User: This site on maleylacetoacetate isomerase mixes exposed hydrophobic side chains with charges of both signs. How can an antibody cover the former while satisfying the latter?

Target: MRLYSYWRSTTSYRVRIALHLKGLAYEPVPINLVEGAQKAPEYAALNPGQGVPTLVLDDGTILTQSMAILEWLEESYPDPALLPTDAAQRAKVRAAALTIAEDVHPVNNLRVIARLKSMGHSQEEAVSWMNDWMLRGFTAFEQLIAPGTAYCFGDTPSLADLCLVPQLYNAHRWGCDLSALARLTEIEALCLRHPAFAAARPENQPEAK

Starting Fv: VH: EVKLVESEGGLVQPGSSMKFSCTASGFTFNDEDMAWVRQVPGKGLEWVANIDFLGLFMDYLDSLKSRFIISRDNAKNILYLQMSSLKSEDTATYYCARREWYMPLDYWGQGTTLTVSS VL: DIVMTQSQKFMSTSVGDRVSVTCKASQNILFMVAWYQQKPGQSPKALIYSAVIHQSGVPDRFTGSGSGTDFTLTINNVQSEDLAYFCQQALRRTVTFGGGTKLEIK

The predicted pose of the binder on its target:
């Protein structure tokens, strides 16, 4: 499998964690978003949304959208499981994951922040925007996850953990005050020591070196 | 191989201005955050300023923000530090450094010395 | 605003010893600490980040530990070239360093 990714991208980070957790080999293909490589005609043919990640399967099938890729990985390689078997419990895990993937990330990506700056908003206003949306999302997320478990929903990582950790990576970059969210930062610390999360970290990717 | 090379230092009088440059090679410069750190003799390390990879976000040590300006030229792979109204306490070795998200300053230049003397 | 304190400015040790360099943050900084080594006439080099994670190429004789406010860099098998160690908080976009700990090697 080939993963078209950008090392700083939180959405690419989600998919890298899943690939490592499931023990799947892949060829990383760097897409430099700063240089606009996602807009090149041959990349746009793979991913019309002009974003990362894109997963190309061995048979040539092209998957886009990090959440769709994660669902495909879970269906195709169900062990170790990222979702429980009960339909209602699966929906709860997805709801937590989607709080990050739908409510936080889209309003905090670099394109939105660049647009705010181009409209004349200050550095302080742009950072406040990012941190306000992240804090609202993390506060809701903390109330959606299982109480008292090592990871978000149990003793092993779930789809929710795969969305949380990359978003916390972004939160630290922008100095988001996580002091009221001790449960989430404890989960983050545990995940950072997990070999699959370690291998997926942005700074450990070849193009970051 | 990551390399960061600061411009030549110097001896200046109080009240003077000076500009350091740092030439970067061996990595994709416009994809990395950068920082300046100084080392005051006998006082250890002191962070001066950060700049993000696009040049949109800058942070400064509070005592320096009225006198020091960090900037970058992504086309030339150069980081700058513009220093004005220099004081004797600005005497230090100045390091250019690359910054990662979880910290650290993972690569440092060799340093360049500024002496501000009356 | 986050002050990093390395209470021991100097430590005497010998080649082959095990030493622990401590660093205390003025407030909870989670796991957000980095450690640096500086040899005479050289710039600092990153050793550890996120309290416990090795920078690329760092020997296993260096081990980071701690969380919250109390952090430790443990150096096993001290070498004749081990000289000064600094901690740094990484919680804020602004950066603060500890005052440093110099090993005096016999």
């Amino acid at each position: 499998m080939r993963l078209y990714s950008y090392w700083r991208s939180t959405t690419s980070y989600r998919v890298r964690i899943a690939l490592h957790l499931k023990g799947l080999a892949y060829e990383p293909v760097p897409i430099n978003l700063v240089e606009g490589a996602q807009k090149a005609p041959e990349y746009a043919a793979l991913n019309p949304g002009q974003g990362v990640p894109t997963l190309v399967l061995d048979d040539g099938t092209i998957l886009t959208q990090s959440m769709a890729i994660l669902e495909w990985l879970e269906e195709s390689y169900p062990d170790p499981a990222l979702l429980p078997t009960d339909a209602a419990q699966r929906a709860k895990v997805r709801a937590a994951a989607l709080t990050i993937a739908e409510d936080v990330h889209p309003v905090n990506n670099l394109r939105v922040i660049a647009r705010l700056k181009s409209m004349g908003h200050s550095q302080e206003e742009a950072v406040s925007w990012m941190n306000d949306w992240m804090l609202r999302g993390f506060t809701a997320f903390e109330q959606l996850i299982a109480p008292g478990t090592a990871y978000c929903f149990g003793d092993t990582p779930s789809l929710a953990d795969l969305c949380l950790v990359p978003q916390l990576y972004n939160a630290h970059r922008w100095g988001c005050d996580l002091s009221a969210l001790a449960r989430l930062t404890e989960i983050e610390a545990l995940c950072l020591r997990h070999p699959a999360f370690a291998a997926a970290r942005p700074e450990n990717q070849p193009e970051a070196k | 191989e990551v390399k960061l090379v600061e411009s030549e230092g110097g001896l200046v009088q109080p009240g003077s201005s000076m500009k350091f440059s740092c030439t970067a090679s061996g990595f994709t410069f416009n994809d990395e955050d950068m920082a300046w750190v100084r080392q005051v003799p006998g006082k250890g390390l002191e962070w001066v300023a950060n700049i993000d990879f696009l040049g949109l976000f800058m942070d400064y040590l509070d005592s320096l923000k009225s006198r020091f300006i960090i900037s970058r030229d992504n086309a030339k792979n150069i980081l700058y530090l513009q220093m004005s109204s220099l004081k004797s306490e600005d005497t230090a070795t100045y390091y250019c450094a690359r910054r990662e998200w979880y910290m650290p300053l993972d690569y440092w230049g060799q340093g360049t010395t500024l002496t501000v003397s009356s | 605003d986050i002050v990093m304190t390395q209470s021991q400015k100097f430590m005497s040790t010998s080649v082959g010893d095990r030493v622990s360099v401590t660093c205390k943050a003025s407030q909870n900084i989670l796991f957000m600490v980095a450690w640096y080594q500086q040899k005479p006439g050289q710039s600092p080099k990153a050793l550890i980040y996120s309290a416990v994670i090795h920078q690329s190429g760092v020997p296993d004789r260096f081990t980071g530990s701690g969380s919250g406010t109390d952090f430790t860099l443990t150096i096993n098998n001290v070498q004749s070239e081990d000289l000064a160690y600094f901690c740094q908080q990484a919680l804020r976009r602004t950066v603060t360093f500890g005052g440093g700990t110099k090993l005096e090697i016999k």

Expert: It needs close packing, with partners for the polar groups it buries. All structures and binding effects here are computed, not measured. Numbering is sequential along each chain.

User: The first round is light-chain Tyr49Ser + Arg93Lys. What happens?

Expert: Predicted binding is much weaker than for the start, which remains the running best. Tyr49 originally hydrogen-bonds to target Arg201 and Glu203, and Arg93 lies against target Trp174. Serine may lack the reach, but the variant has no reliable pose to inspect.

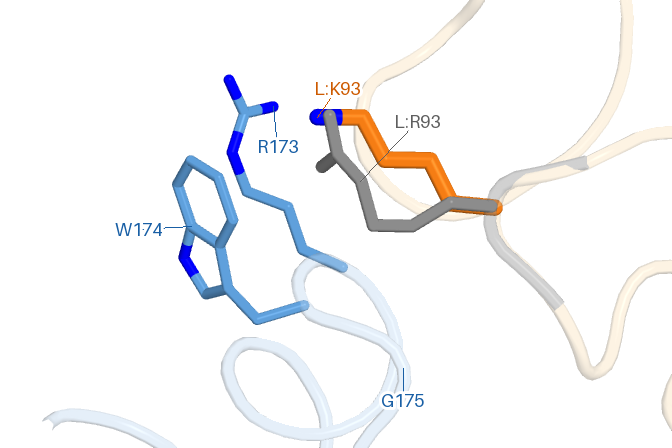
Light-chain Arg93Lys, overlaid on the earlier pose near target Trp174, with the old side chain gray, the new orange and the target blue. Each close-up shows one of several predicted models, with close polar atoms joined by dashes; some don't hold up in repeat predictions, and the text doesn't count them.

User: And heavy-chain Asp33Ala + Phe53Val?

Expert: This scores far below the start. It removes Asp33's salt bridge to target Arg173 and the ring that contacts target Arg8, Val34, Leu110 and Arg173. Either loss could matter, and the new pose is uncertain.

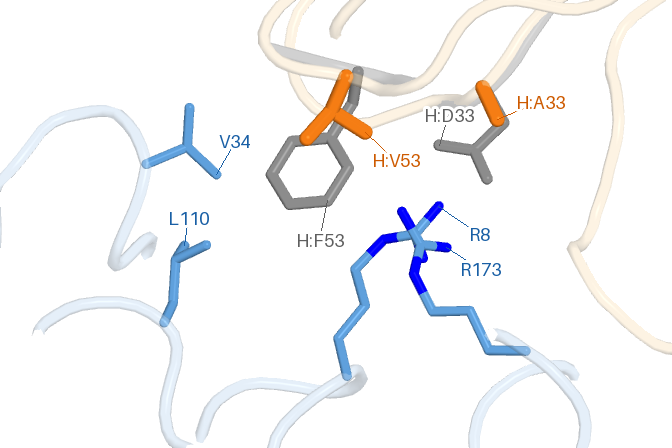
Heavy-chain Asp33Ala + Phe53Val, overlaid on the earlier pose near target Val34, Leu110 and Arg173.

User: What about heavy-chain Asp31Glu + Trp101Gly?

Expert: Predicted affinity is much higher, making this the running best. The longer Glu31 keeps a hydrogen bond to target Trp7 and trades one to Tyr6 for one to Asn32. Glycine gives up tryptophan's packing against target Tyr169 and Arg173, possibly relieving crowding. Neither substitution is tested alone.

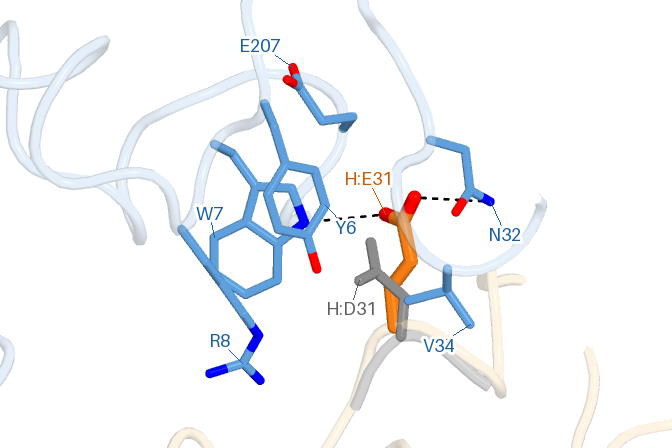
Heavy-chain Asp31Glu beside target Tyr6, Trp7 and Asn32.

User: Next, heavy-chain Phe53Asn + light-chain Val33Leu?

Expert: The modelled interface deteriorates. Asn53 hydrogen-bonds to target Arg173, which probably cannot repay the lost aromatic packing on Val34 and Leu110. Light-chain position 33 has no consistent target contact with either side chain.

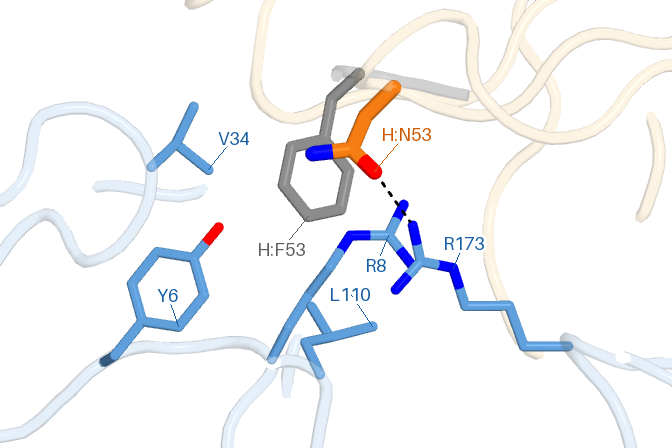
Heavy-chain Phe53Asn near target Val34, Leu110 and Arg173.

User: How does light-chain Leu30Asn + Arg92Lys fare?

Expert: It scores far below the running best. Asn30 replaces packing on target Thr185 with hydrogen bonds to it and the Leu178 backbone, while position 92 only grazes the target either way. Light-chain Tyr49 loses its bond to target Glu203, but the contacts hardly explain such a drop.

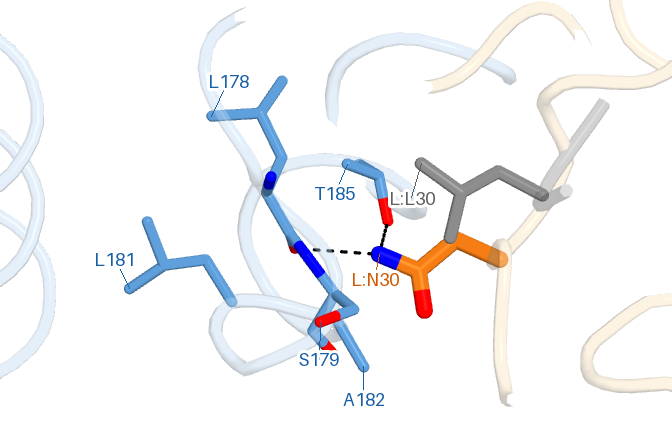
Light-chain Leu30Asn near target Leu178, Ser179 and Thr185.

User: And light-chain Leu30Asn + Phe31His + Val52Phe?

Expert: Predicted binding is stronger, and all three are carried forward. Asn30 and His31 add hydrogen bonds to target Thr185 and Glu188. Phe52 extends beyond valine's contact with target Arg193 to cover Ala189 and Leu192, previously under Phe31. Polar and hydrophobic groups each seem better matched.

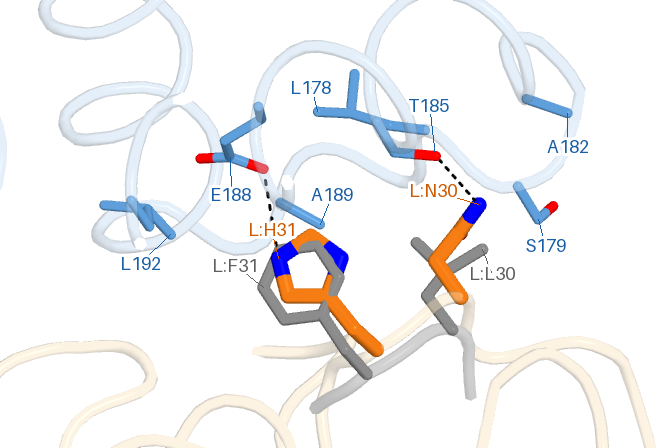
Light-chain Leu30Asn + Phe31His beside target Thr185 and Glu188.

User: What does light-chain Asn30Gln + Met32Leu do?

Expert: It is predicted to diminish binding. Gln30 still touches target Thr185 but loses the hydrogen bond, and light-chain Asn28 loses its bond to the target Ser179 backbone. Leu32 contacts target His172 as methionine does, so the longer amide is the likelier cause.

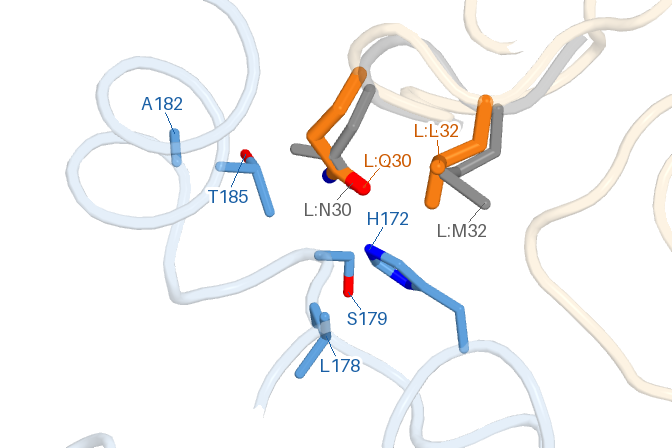
Light-chain Asn30Gln + Met32Leu near target Thr185 and His172.

User: Then heavy-chain Gly101Arg + light-chain His31Arg?

Expert: Predicted affinity is much lower. Arg31 gains a salt bridge to target Glu186 but abandons histidine's bond to Glu188. Arg101 fills space against target Tyr169 and Arg173, where like charges may repel.

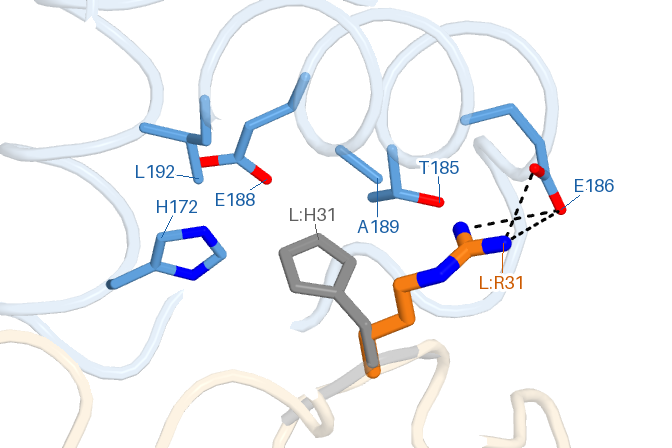
Light-chain His31Arg near target Glu186, Glu188 and Ala189.

User: What about heavy-chain Glu100Leu + Gly101Thr + light-chain Phe52Leu?

Expert: Predicted binding is weaker. Leu100 removes a repulsion with target Glu203, but also a salt bridge to Arg8 and a hydrogen bond to Tyr169. Leu52 loses the ring's cover of target Ala189 and Leu192. Thr101's added packing around target His172 apparently does not compensate.

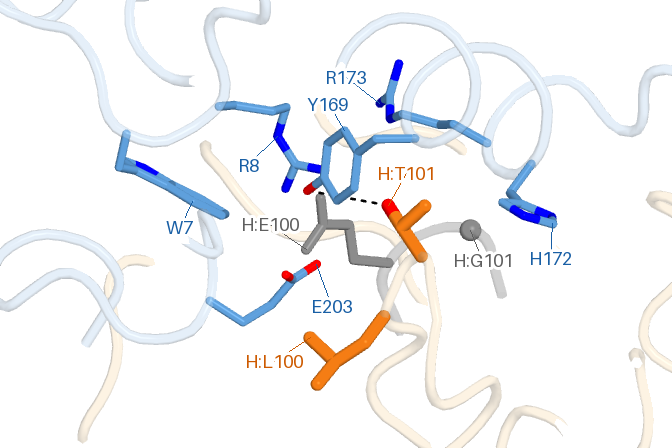
Heavy-chain Glu100Leu + Gly101Thr near target Arg8, Tyr169, Arg173 and Glu203.

User: And heavy-chain Gly101Pro + light-chain Arg92Lys?

Expert: Predicted affinity is about unchanged, so the running best stays. Proline adds contact with target Tyr169, His172 and Arg173, while lysine loses the salt bridge Arg92 now makes to target Asp177. The effects may cancel, or both be small.

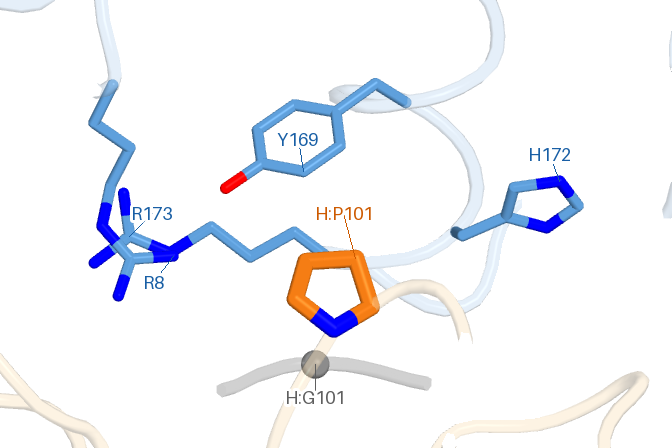
Heavy-chain Gly101Pro beside target Tyr169, His172 and Arg173.

User: How about heavy-chain Asn30Asp + Glu31Phe?

Expert: The pair scores below the running best. Phe31 packs broadly but cannot make glutamate's side-chain hydrogen bonds to target Tyr6, Trp7 and Asn32. Asp30 also brings a negative charge near target Glu35, which asparagine only brushes. Both could contribute.

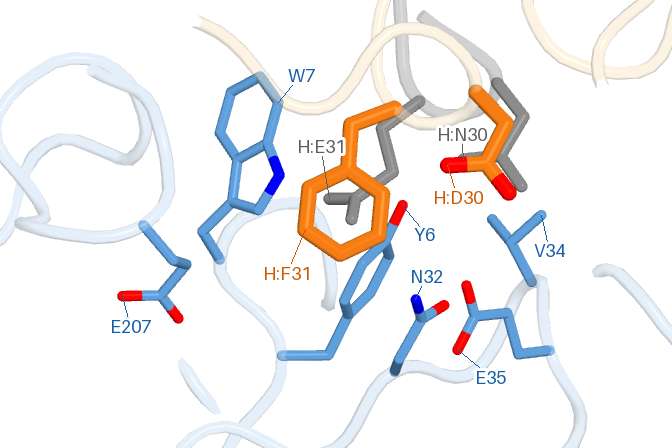
Heavy-chain Asn30Asp + Glu31Phe near target Tyr6, Trp7, Asn32 and Glu35.

User: Next, light-chain His31Trp + Ile53His?

Expert: The modelled interface deteriorates sharply. Trp31 exchanges the bond to target Glu188 for one to the Thr185 backbone. His53 hydrogen-bonds to target Arg201 and the Leu192 backbone, where isoleucine offers hydrophobic packing. The new bonds seem poor replacements.

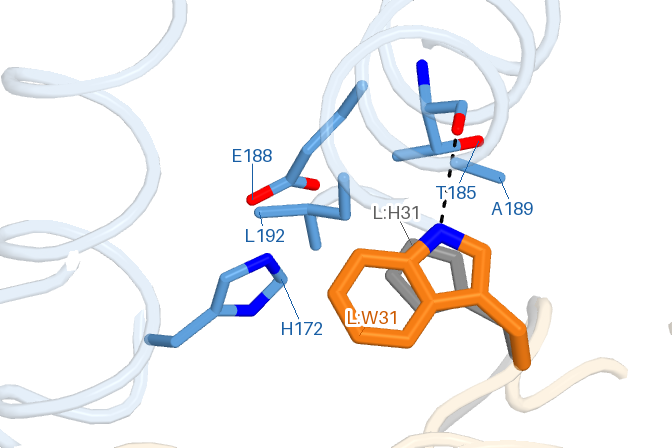
Light-chain His31Trp near target Thr185, Glu188 and Leu192.

User: And heavy-chain Met58Thr + light-chain His54Arg?

Expert: Predicted binding is essentially the same, and neither is kept. Position 58 bonds to target Gln123 through its backbone, which threonine preserves. Position 54 makes no lasting target contact before or after.

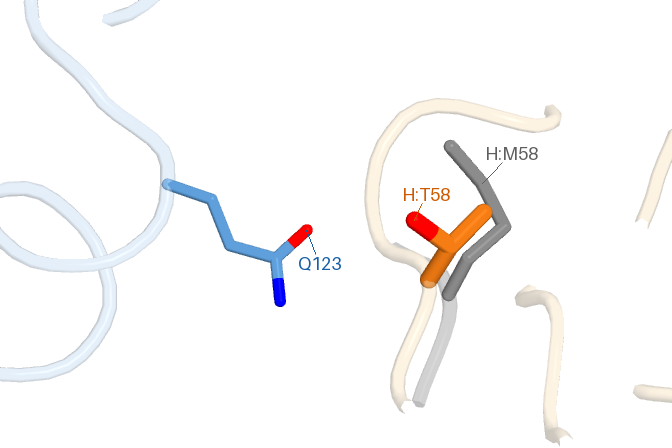
Heavy-chain Met58Thr beside target Gln123.

User: What of heavy-chain Asn30Arg + light-chain Ile53Asn?

Expert: This is predicted to diminish binding greatly. Arg30 turns a faint contact with target Glu35 into a salt bridge, but Asn53 gives up isoleucine's packing on target Leu192 and Arg201. Both polar replacements at 53 accompany large drops, suggesting that packing matters.

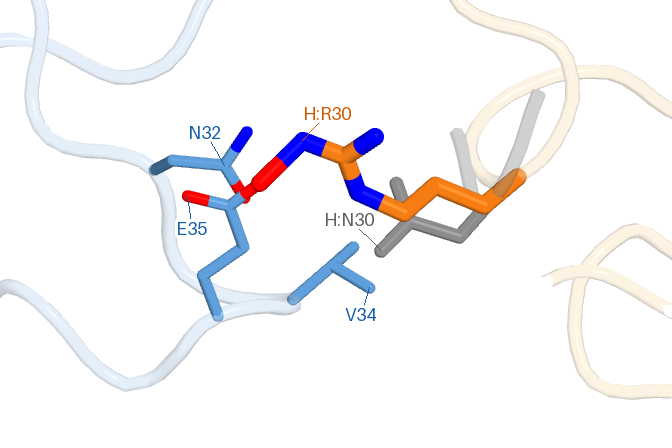
Heavy-chain Asn30Arg near target Val34 and Glu35.

User: And heavy-chain Glu32Phe + light-chain Leu91His?

Expert: The pair is predicted to boost binding and becomes the running best. Phe32 surrenders a salt bridge to target Arg8, keeps contact with Trp7 and reaches Ala208. Where leucine only rests against target Asp177, His91 hydrogen-bonds to it and also contacts Leu178 and Ser179, plausibly suiting this polar loop better.

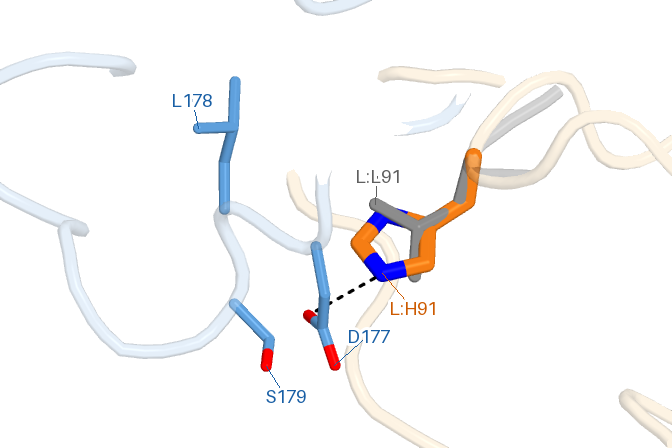
Light-chain Leu91His beside target Asp177, Leu178 and Ser179.

User: Which design is best overall?

Expert: That one, with a confidently modelled interface and predicted affinity far above the start. It carries heavy-chain Asp31Glu + Glu32Phe + Trp101Gly and light-chain Leu30Asn + Phe31His + Val52Phe + Leu91His.

Final Fv: VH: EVKLVESEGGLVQPGSSMKFSCTASGFTFNEFDMAWVRQVPGKGLEWVANIDFLGLFMDYLDSLKSRFIISRDNAKNILYLQMSSLKSEDTATYYCARREGYMPLDYWGQGTTLTVSS VL: DIVMTQSQKFMSTSVGDRVSVTCKASQNINHMVAWYQQKPGQSPKALIYSAFIHQSGVPDRFTGSGSGTDFTLTINNVQSEDLAYFCQQAHRRTVTFGGGTKLEIK

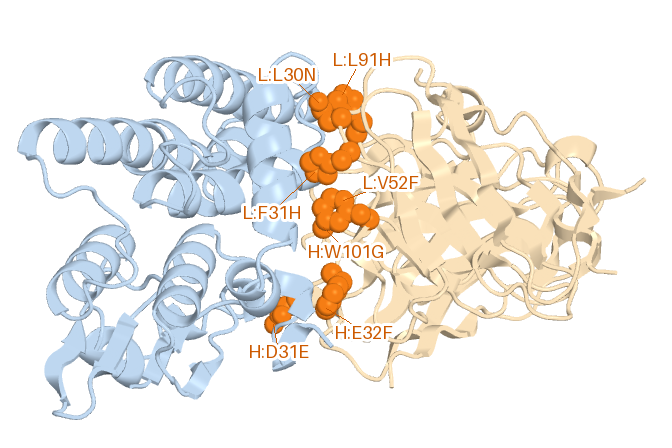
The final complex, with the target pale blue, the binder pale orange and substituted side chains as orange spheres.

User: So what does this target want?

Expert: Substitutions come in groups, so individual roles are inferred. The predictions favor hydrophobic cover from heavy-chain Phe53 on target Val34 and Leu110, and from light-chain Phe52 and Ile53 around target Leu192. Heavy-chain Phe57 and Tyr102, never varied, also pack broadly.

They favor well-fitted polar partners: heavy-chain Glu31 for target Trp7 and Asn32, Asp33 for target Arg173 and Glu100 for target Tyr169; light-chain Asn30 for target Thr185, His31 for target Glu188, Tyr49 for target Glu203 and His91 for target Asp177. Heavy-chain 32 accepts an aromatic ring, and 101 seems best as glycine or proline.

They disfavor bulky residues at light-chain 31, an acid beside target Glu35, and giving up hydrophobic packing at either chain's position 53, even when the design gains a hydrogen bond or salt bridge.